# Antibody Fv variants against ribosomal silencing factor RsfS

The target was the ribosomal silencing factor RsfS from Microthrix: MTLETDELTNLDVDTVALARAASFAADAKDGAAIEVLDVSGVQVMCDVFVLVSGRTERQVKAIADEVEAVVRERTGRTPQSVEGRDSLRWVLLDYGDVIVHAFVEEDRGYYRLERLYGDVPRLQWQ

The starting Fv had heavy (H:) and light (L:) chains, each numbered sequentially: VH: QVQLVQSGAEVKKPGSSVKVSCKASGGIFDYAYYHWVRQAPGQGLEWIGRIIPLRDYTNYNQKFKGRATITADKSTSTAYMELSSLRSEDTAVYYCARSDILSFYYFQYWGQGTLVTVSS VL: QIQLTQSPSSLSASVGDRVTITCSASSSVSLIYWYQQKPGKAPKAWIYYTTELESGVPSRFSGSGSGTDYTLTISSLQPEDFATYYCQQMSNFTFTFGGGTKVEIK

In silico complex, binder last:
Amino acid sequence: MTLETDELTNLDVDTVALARAASFAADAKDGAAIEVLDVSGVQVMCDVFVLVSGRTERQVKAIADEVEAVVRERTGRTPQSVEGRDSLRWVLLDYGDVIVHAFVEEDRGYYRLERLYGDVPRLQWQ
Amino acid sequence: QVQLVQSGAEVKKPGSSVKVSCKASGGIFDYAYYHWVRQAPGQGLEWIGRIIPLRDYTNYNQKFKGRATITADKSTSTAYMELSSLRSEDTAVYYCARSDILSFYYFQYWGQGTLVTVSS
Amino acid sequence: QIQLTQSPSSLSASVGDRVTITCSASSSVSLIYWYQQKPGKAPKAWIYYTTELESGVPSRFSGSGSGTDYTLTISSLQPEDFATYYCQQMSNFTFTFGGGTKVEIK
């Protein structure tokens, strides 16, 4: 399964480009556990999740702000909606085809994402 | 914490319709799955359908397709289920339930239920 | 559409007994979810992802299984465990429940 990355995706090129821009932005703000999941086979809301953790609400805000800025700069796109800015424990940036999830690290474990999404394709983002 | 509060009990005649509401608080309304599940007296649970309010995407149990209509109002964070052409076997407690966007496979939160009685 | 068959449909047991409830799927499923329902109350999420206990669920509960055969086990039945337990799955974006297993005090 070491060859599952970019060569197995059937996703729109523009969708992948947005997801990668978001991932690089999250990394630039020291986001942890960055994953790009092709959820098109298991989710009806979108094609791609970008997941990232921050240690604190402040870092989650910094990640979300940087994602918006870099995605706008590199792709010209802005989110259709942004949720969770009031608490900053889980910020959701909805671009339609891509949804970016930025969590406080403590809250991410509850979802057991490795069990639910263990078999979906991961996209290489670096 | 997410809470789901449903509208009150209803008594209906055969052939009429009922519309049950489910108001959500806590959490992000648009980015979740809202399901409707019913339970006839002394019987098990039966999934009717669900809606994703963000996209207005619905899906129905084939048994109810054509009779059930599930909608949502994002401005009031309220999901609705309307069942038409009511019969006595539609007498049941109707529950709304919510699945998080990240874990849409199970019904983490449930409303208190709405008894709908269909009698002549 | 995948059918879930729970067994037994009801059982009587004494406090302290080990209780096992089965949920059999008509074809292979990935994950099973369990709900506890007490009379007159809404169901409660109980076990998710086949084995994971929801918050507040006592450790005497466990879930297991794969493929078509799944179980919920109560290692030492307590008075508050008298309820009906339902299994549930999703396939092709449709959801089905098992018929339920009612656990009663002997």

Every structure and every statement about binding here came from prediction, and none from measurement.

## CDR-H1 and CDR-L2

Step 1 was H:F29->E, and the Fv bearing it was predicted to stick to RsfS far worse than the starting sequence. H:F29, in CDR-H1, had made no consistent contact with the target, yet the glutamate variant could not be placed on RsfS with confidence. Direct contacts did not explain this, though the ring may have supported the loop from within, a job that a charged side chain does poorly. The starting Fv remained the parent sequence, the best so far and the basis for the next substitution.

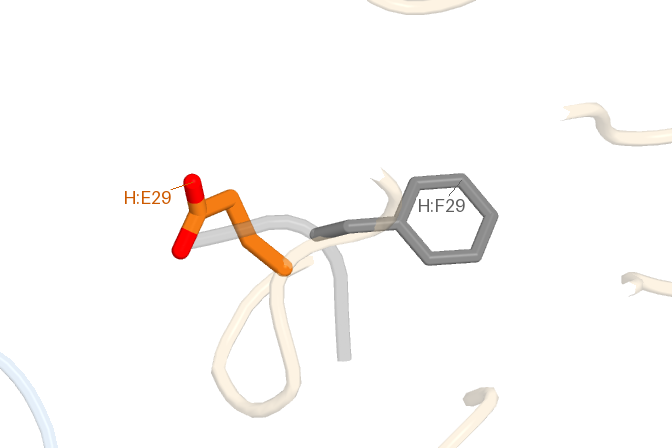
H:F29->E laid onto the parent's pose, with no target residue near enough to draw; close-ups show the old side chain in gray, the new one in orange and target residues in blue. Only one of the repeated predictions is pictured each time, with dashes for its possible hydrogen bonds; some don't hold up in repeat predictions, and the text doesn't count them.

When L:E52->S went into CDR-L2 in step 2, predicted affinity roughly held. The glutamate had formed salt bridges with target R112 and R115, whereas serine found no lasting partner. Elsewhere, H:Y105 gained packing against target V42 and H:Q108 lost its hydrogen bond to target Y110. The salt bridges apparently contributed little on balance, as often happens where water competes for the charges. The substitution was not kept.

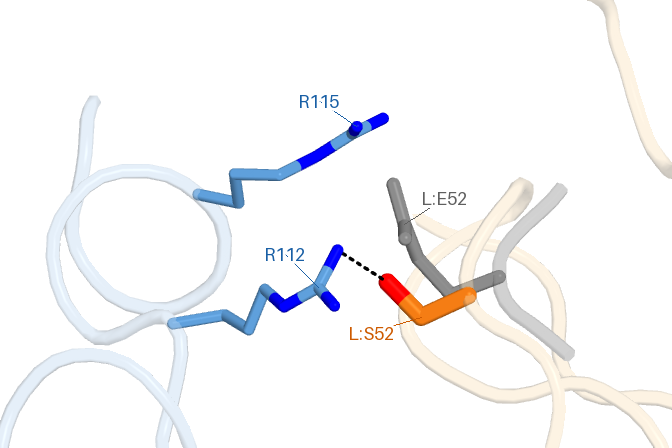
L:E52->S beside target R112 and R115.

By the model's reckoning, the L:T51->W variant of step 3 was about as good a binder as the parent sequence. Threonine had hydrogen-bonded to target R115, and tryptophan lay against the same residue. An indole is a reasonable partner for arginine, so one interaction may simply have replaced the other. The parent sequence stayed as it was.

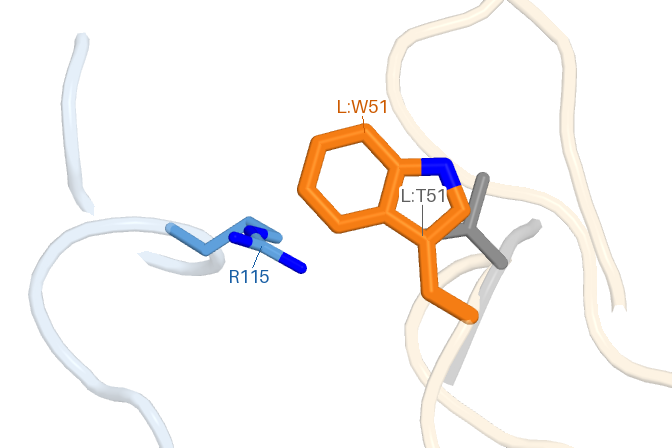
L:T51->W beside target R115.

## The heavy-chain loops and the target's strands

In step 4, H:I101->F in CDR-H3 was predicted to lower affinity. Isoleucine had rested against target M45, F49, W90 and H101. Phenylalanine kept the backbone hydrogen bond to target Q43 and most of this packing, but exchanged W90 for target L92 and I99. Meanwhile H:Y33 lost contact with target V44, and H:Q108 lost its hydrogen bond to target Y110. The larger, flatter side chain probably fitted this hydrophobic patch only by disturbing other contacts, and isoleucine was retained.

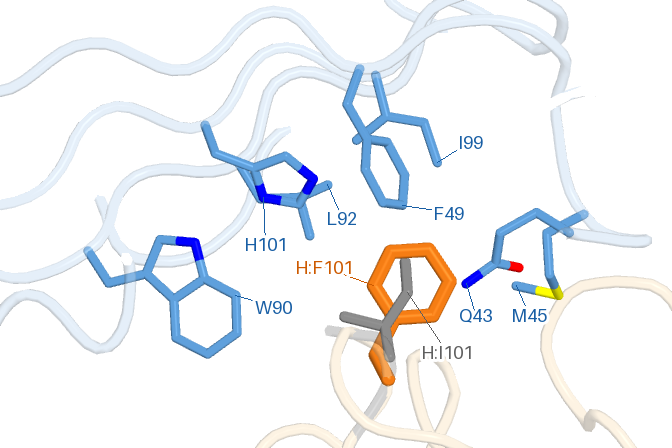
H:I101->F among target Q43, M45, F49, W90, L92, I99 and H101.

The Fv bearing H:I28->E, in step 5, was expected to stick far less well than the parent sequence. This CDR-H1 isoleucine had leaned on target E83, and no reliable binding mode emerged once it was replaced. Putting one carboxylate against another while removing nonpolar surface was a plausible cause. The substitution was dropped.

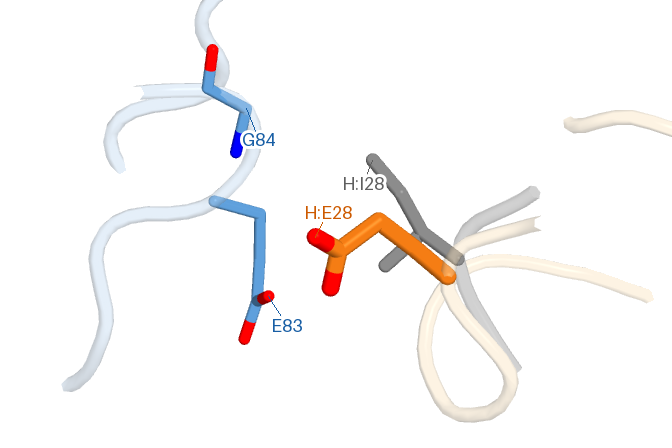
H:I28->E laid onto the parent's pose, near target E83 and G84.

With H:Y33->L in step 6, computed affinity fell steeply. The tyrosine, also in CDR-H1, had hydrogen-bonded to Q43 and packed against V44 and M45, all in one target loop. The leucine variant could not be positioned with any certainty. Leucine has neither the hydroxyl nor the broad ring, and this step could not tell which loss mattered more. Tyrosine stayed.

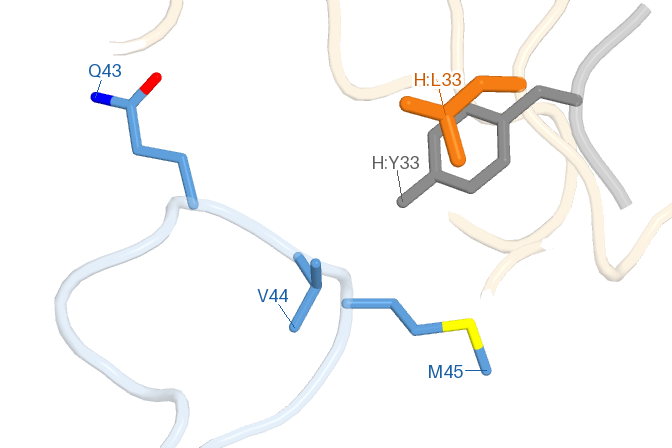
H:Y33->L beside target Q43, V44 and M45.

Step 7 combined H:Y31->L/L:Y49->W, which the model judged a far weaker binder than the parent sequence. H:Y31 had lain across target E83, L92 and D94, hydrogen-bonding to D94. L:Y49 had packed against target R112 and L116, with one hydrogen bond to the backbone of target Y111 and another from its own backbone to target R115. The variant gave no trustworthy complex and was set aside. Both tyrosines had combined packing with polar bonding, so either replacement, or both, could have been responsible.

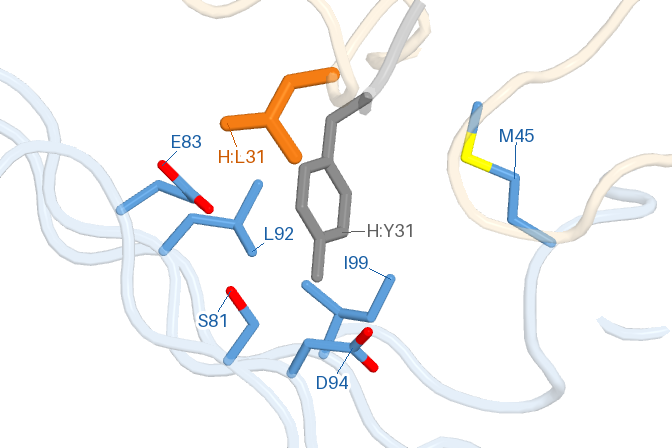
H:Y31->L laid onto the parent's pose, among target M45, S81, E83, L92, D94 and I99.

## Around the target's V42 to M45 loop and R115

Step 8, L:M90->Y in CDR-L3, was predicted to enhance affinity. Methionine had made no persistent contact, whereas tyrosine reached the backbone of target V42 with a hydrogen bond. H:R55 also gained packing against target M45, H:F104 settled against target Y117, and L:S30 hydrogen-bonded to target D119. A rigid ring tipped with a hydroxyl seemed well suited to reaching the main chain of this loop. The variant became the parent sequence.

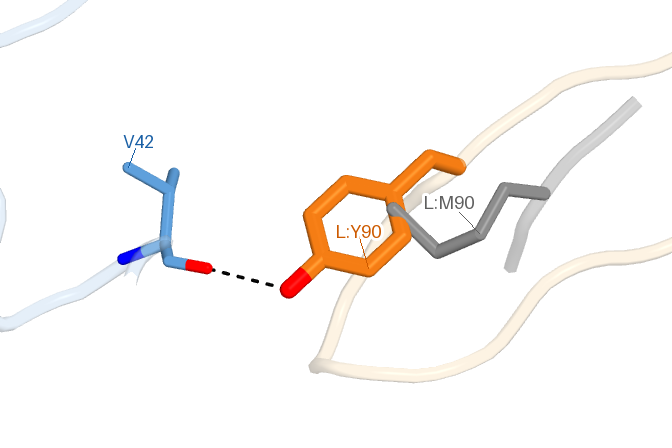
L:M90->Y beside target V42.

In step 9, the Fv bearing H:R55->Q/L:T51->P was modelled as sticking far worse than this new parent. H:R55, in CDR-H2, had formed a salt bridge with target D94, hydrogen-bonded to the backbones of target M45 and G96, and packed against M45. L:T51 had hydrogen-bonded to target R115. The variant's placement was too uncertain to read contacts from. Glutamine lacks arginine's charge and reach, while proline could have distorted CDR-L2, and the two effects were inseparable. Neither substitution was kept.

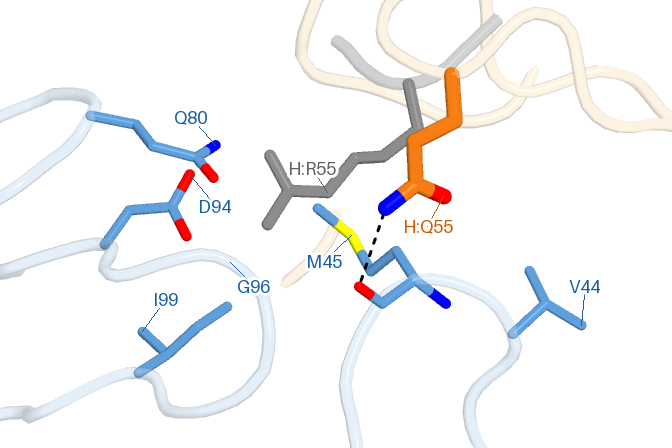
H:R55->Q among target V44, M45, Q80, D94, G96 and I99.

When H:Y33->F was introduced in step 10, predicted affinity fell. The ring still lay against target V44 and also touched M45, but the hydrogen bond to target Q43 was gone. This suggested that the hydroxyl was useful in this setting, while the larger loss with leucine suggested that the ring contributed too. The parent sequence was unchanged.

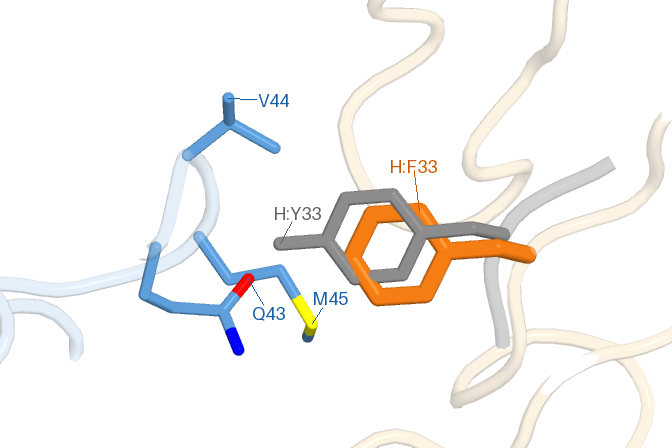
H:Y33->F beside target Q43, V44 and M45.

The model rated the step 11 variant, H:R55->Y/L:T50->Y, a much weaker binder than the parent sequence. L:T50 had only grazed target R115, whereas H:R55 had linked target D94 with the M45 and G96 backbones. No convincing arrangement of the complex was found, and the pair was discarded. Arginine had now been removed in two heavily penalized variants, which pointed to its importance without isolating it, since the bulk of L:Y50 could also have interfered.

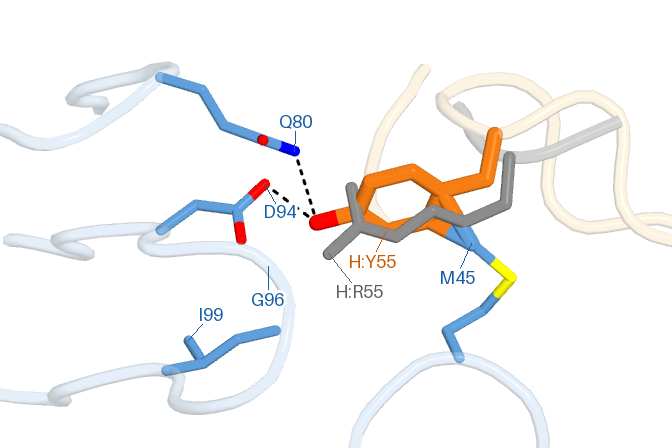
H:R55->Y among target M45, Q80, D94, G96 and I99.

In step 12, H:Y105->T/L:T51->D came out as affinity-enhancing in the prediction. In CDR-H3, H:Y105 had touched target V42 and L116, and the smaller threonine kept only L116. In CDR-L2, aspartate turned the hydrogen bond with target R115 into a salt bridge. H:R55 gained packing against target G96 and H:F104 against target L116, while L:S30 lost its bond to target D119 and L:Y49 its packing against target Y111. Better charge pairing or more room for H:F104 could each have helped, so neither substitution could be credited alone. Both were carried into the parent sequence.

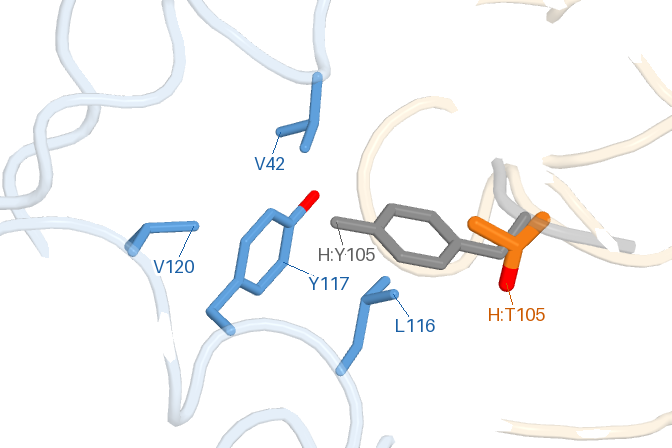
H:Y105->T among target V42, L116, Y117 and V120.

## CDR-H2 and neighbouring CDR-H1

The Fv bearing H:Y57->F, in step 13, was predicted to stick about as well as the parent sequence. Either ring at this CDR-H2 position covered target V44 and M45, so the hydroxyl looked dispensable. Contacts shifted around target E83 with no evident net cost: H:I28 let go, H:Y31 hydrogen-bonded to its backbone, and H:D30 moved against it despite their like charges. The substitution was not adopted.

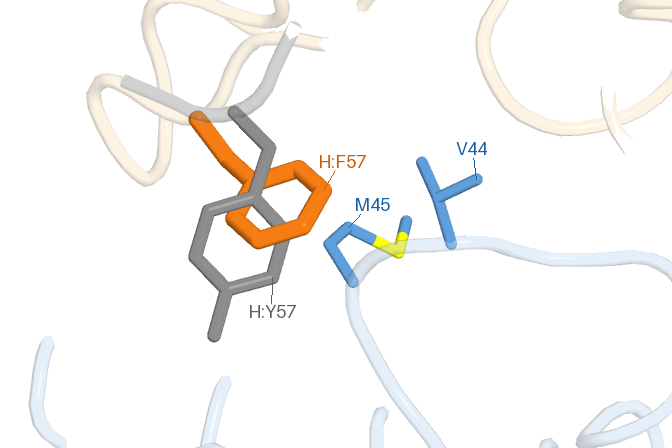
H:Y57->F beside target V44 and M45.

Putting H:I52->R into CDR-H2 in step 14 sent computed affinity sharply down. Isoleucine had packed against target M45, but arginine only brushed target M45 and I99. Nearby H:R55 lost both its packing and its backbone hydrogen bond with M45, and gained a hydrogen bond to target Q80. A long, charged side chain probably suited the methionine poorly and displaced the arginine already there. Isoleucine was kept.

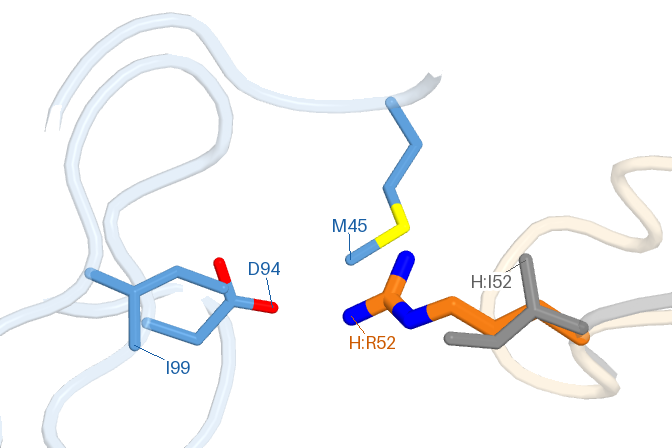
H:I52->R near target M45, D94 and I99.

Step 15 paired H:Y33->F/H:Y57->R, by the model's estimate about as good a binder as the parent sequence. H:F33 again lacked the hydrogen bond to target Q43 and lay against V44 and M45. H:R57 traded ring packing for a hydrogen bond to the backbone of target V44, and H:R55 stopped packing against target G96. The new bond may have offset the missing hydroxyl, although the parent had also changed since step 10. The pair was not carried forward.

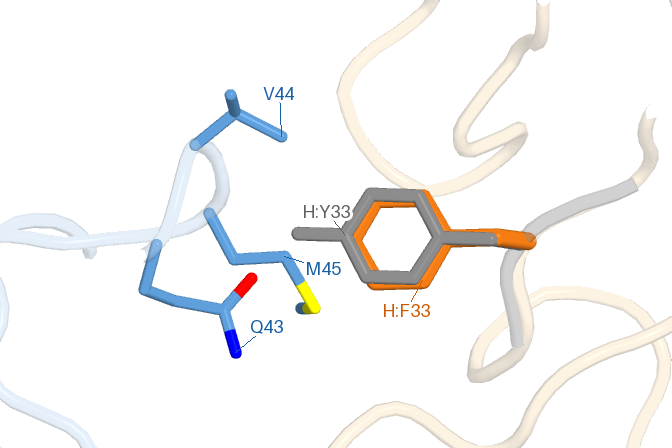
H:Y33->F in the paired variant, beside target Q43, V44 and M45.

In step 16, H:L54->V in CDR-H2 was predicted to enhance affinity greatly. Leucine and valine alike only skimmed target M45 and D94, and the gain in contacts lay elsewhere, with H:Y31 now packing against M45. That hardly explained so large an effect. The shorter, beta-branched side chain may have steadied the loop or let its neighbours sit closer. This variant became the parent sequence.

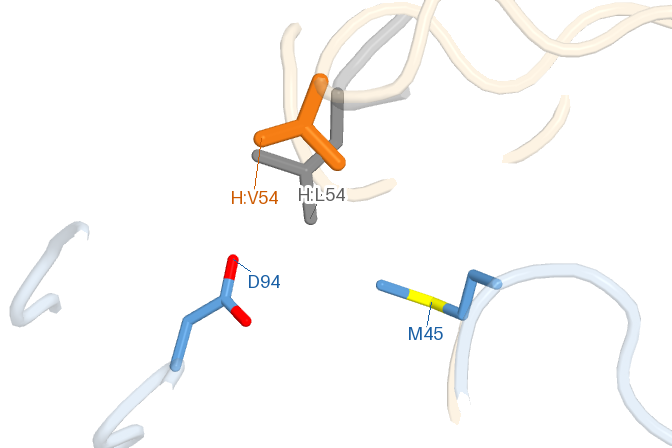
H:L54->V near target M45 and D94.

The Fv bearing H:I28->L, in step 17, was expected to hold the target about as well as the parent sequence. Leucine rested on target E83 just as isoleucine had. Together with step 5, this suggested that the position tolerated a change of nonpolar shape much better than a negative charge. Isoleucine remained.

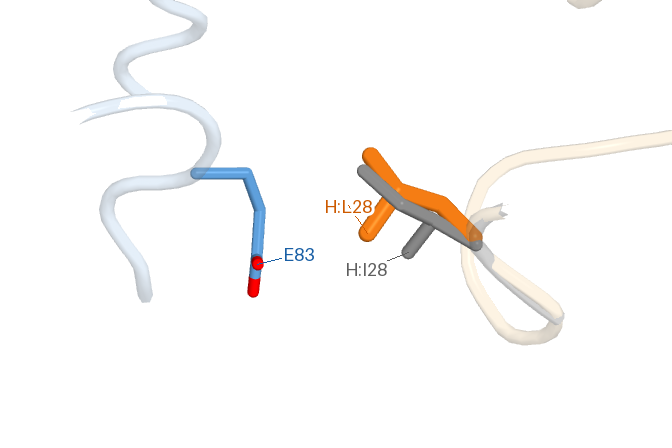
H:I28->L beside target E83.

## The whole interface

The best design was the step 16 variant, which carried H:L54->V/H:Y105->T/L:T51->D/L:M90->Y and was predicted to bind far better than the start, through a confidently modelled interface.

Its sequence was: VH: QVQLVQSGAEVKKPGSSVKVSCKASGGIFDYAYYHWVRQAPGQGLEWIGRIIPVRDYTNYNQKFKGRATITADKSTSTAYMELSSLRSEDTAVYYCARSDILSFTYFQYWGQGTLVTVSS VL: QIQLTQSPSSLSASVGDRVTITCSASSSVSLIYWYQQKPGKAPKAWIYYTDELESGVPSRFSGSGSGTDYTLTISSLQPEDFATYYCQQYSNFTFTFGGGTKVEIK

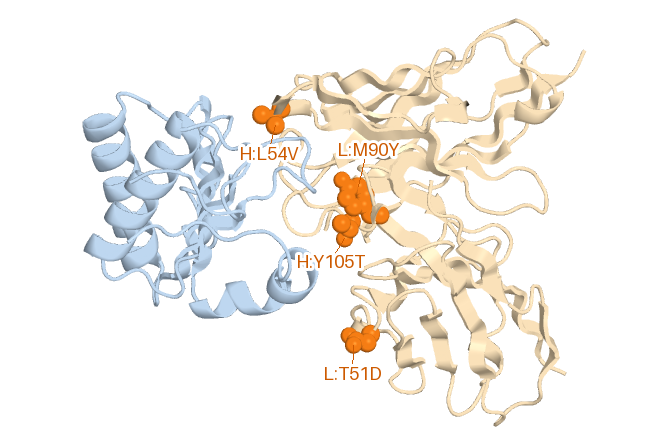
The final complex, with RsfS in pale blue, the Fv in pale orange and the side chains that differ from the start as orange spheres.

The predictions favored surrounding the target's V42 to M45 loop with nonpolar and aromatic side chains, including H:I52, H:F104 and L:F93, with tyrosines at H:33 and L:90 adding hydrogen bonds. Toward the target's strands, they preferred isoleucine to phenylalanine at H:101, while H:L102, never varied, sat among target F49, W90 and F103. Target D94 appeared best served by keeping H:Y31 and the positive H:R55, though both were changed only in pairs. Beside them, compact valine was strongly preferred to leucine at H:54.

Near target R115 and L116, the predictions favored aspartate at L:51 together with threonine at H:105, and they tolerated losing the charge at L:52. Across the interface, the changes to avoid were an acid at H:28 or H:29, arginine at H:52 against target M45, extra bulk at H:101, and loss of the aromatic ring at H:33.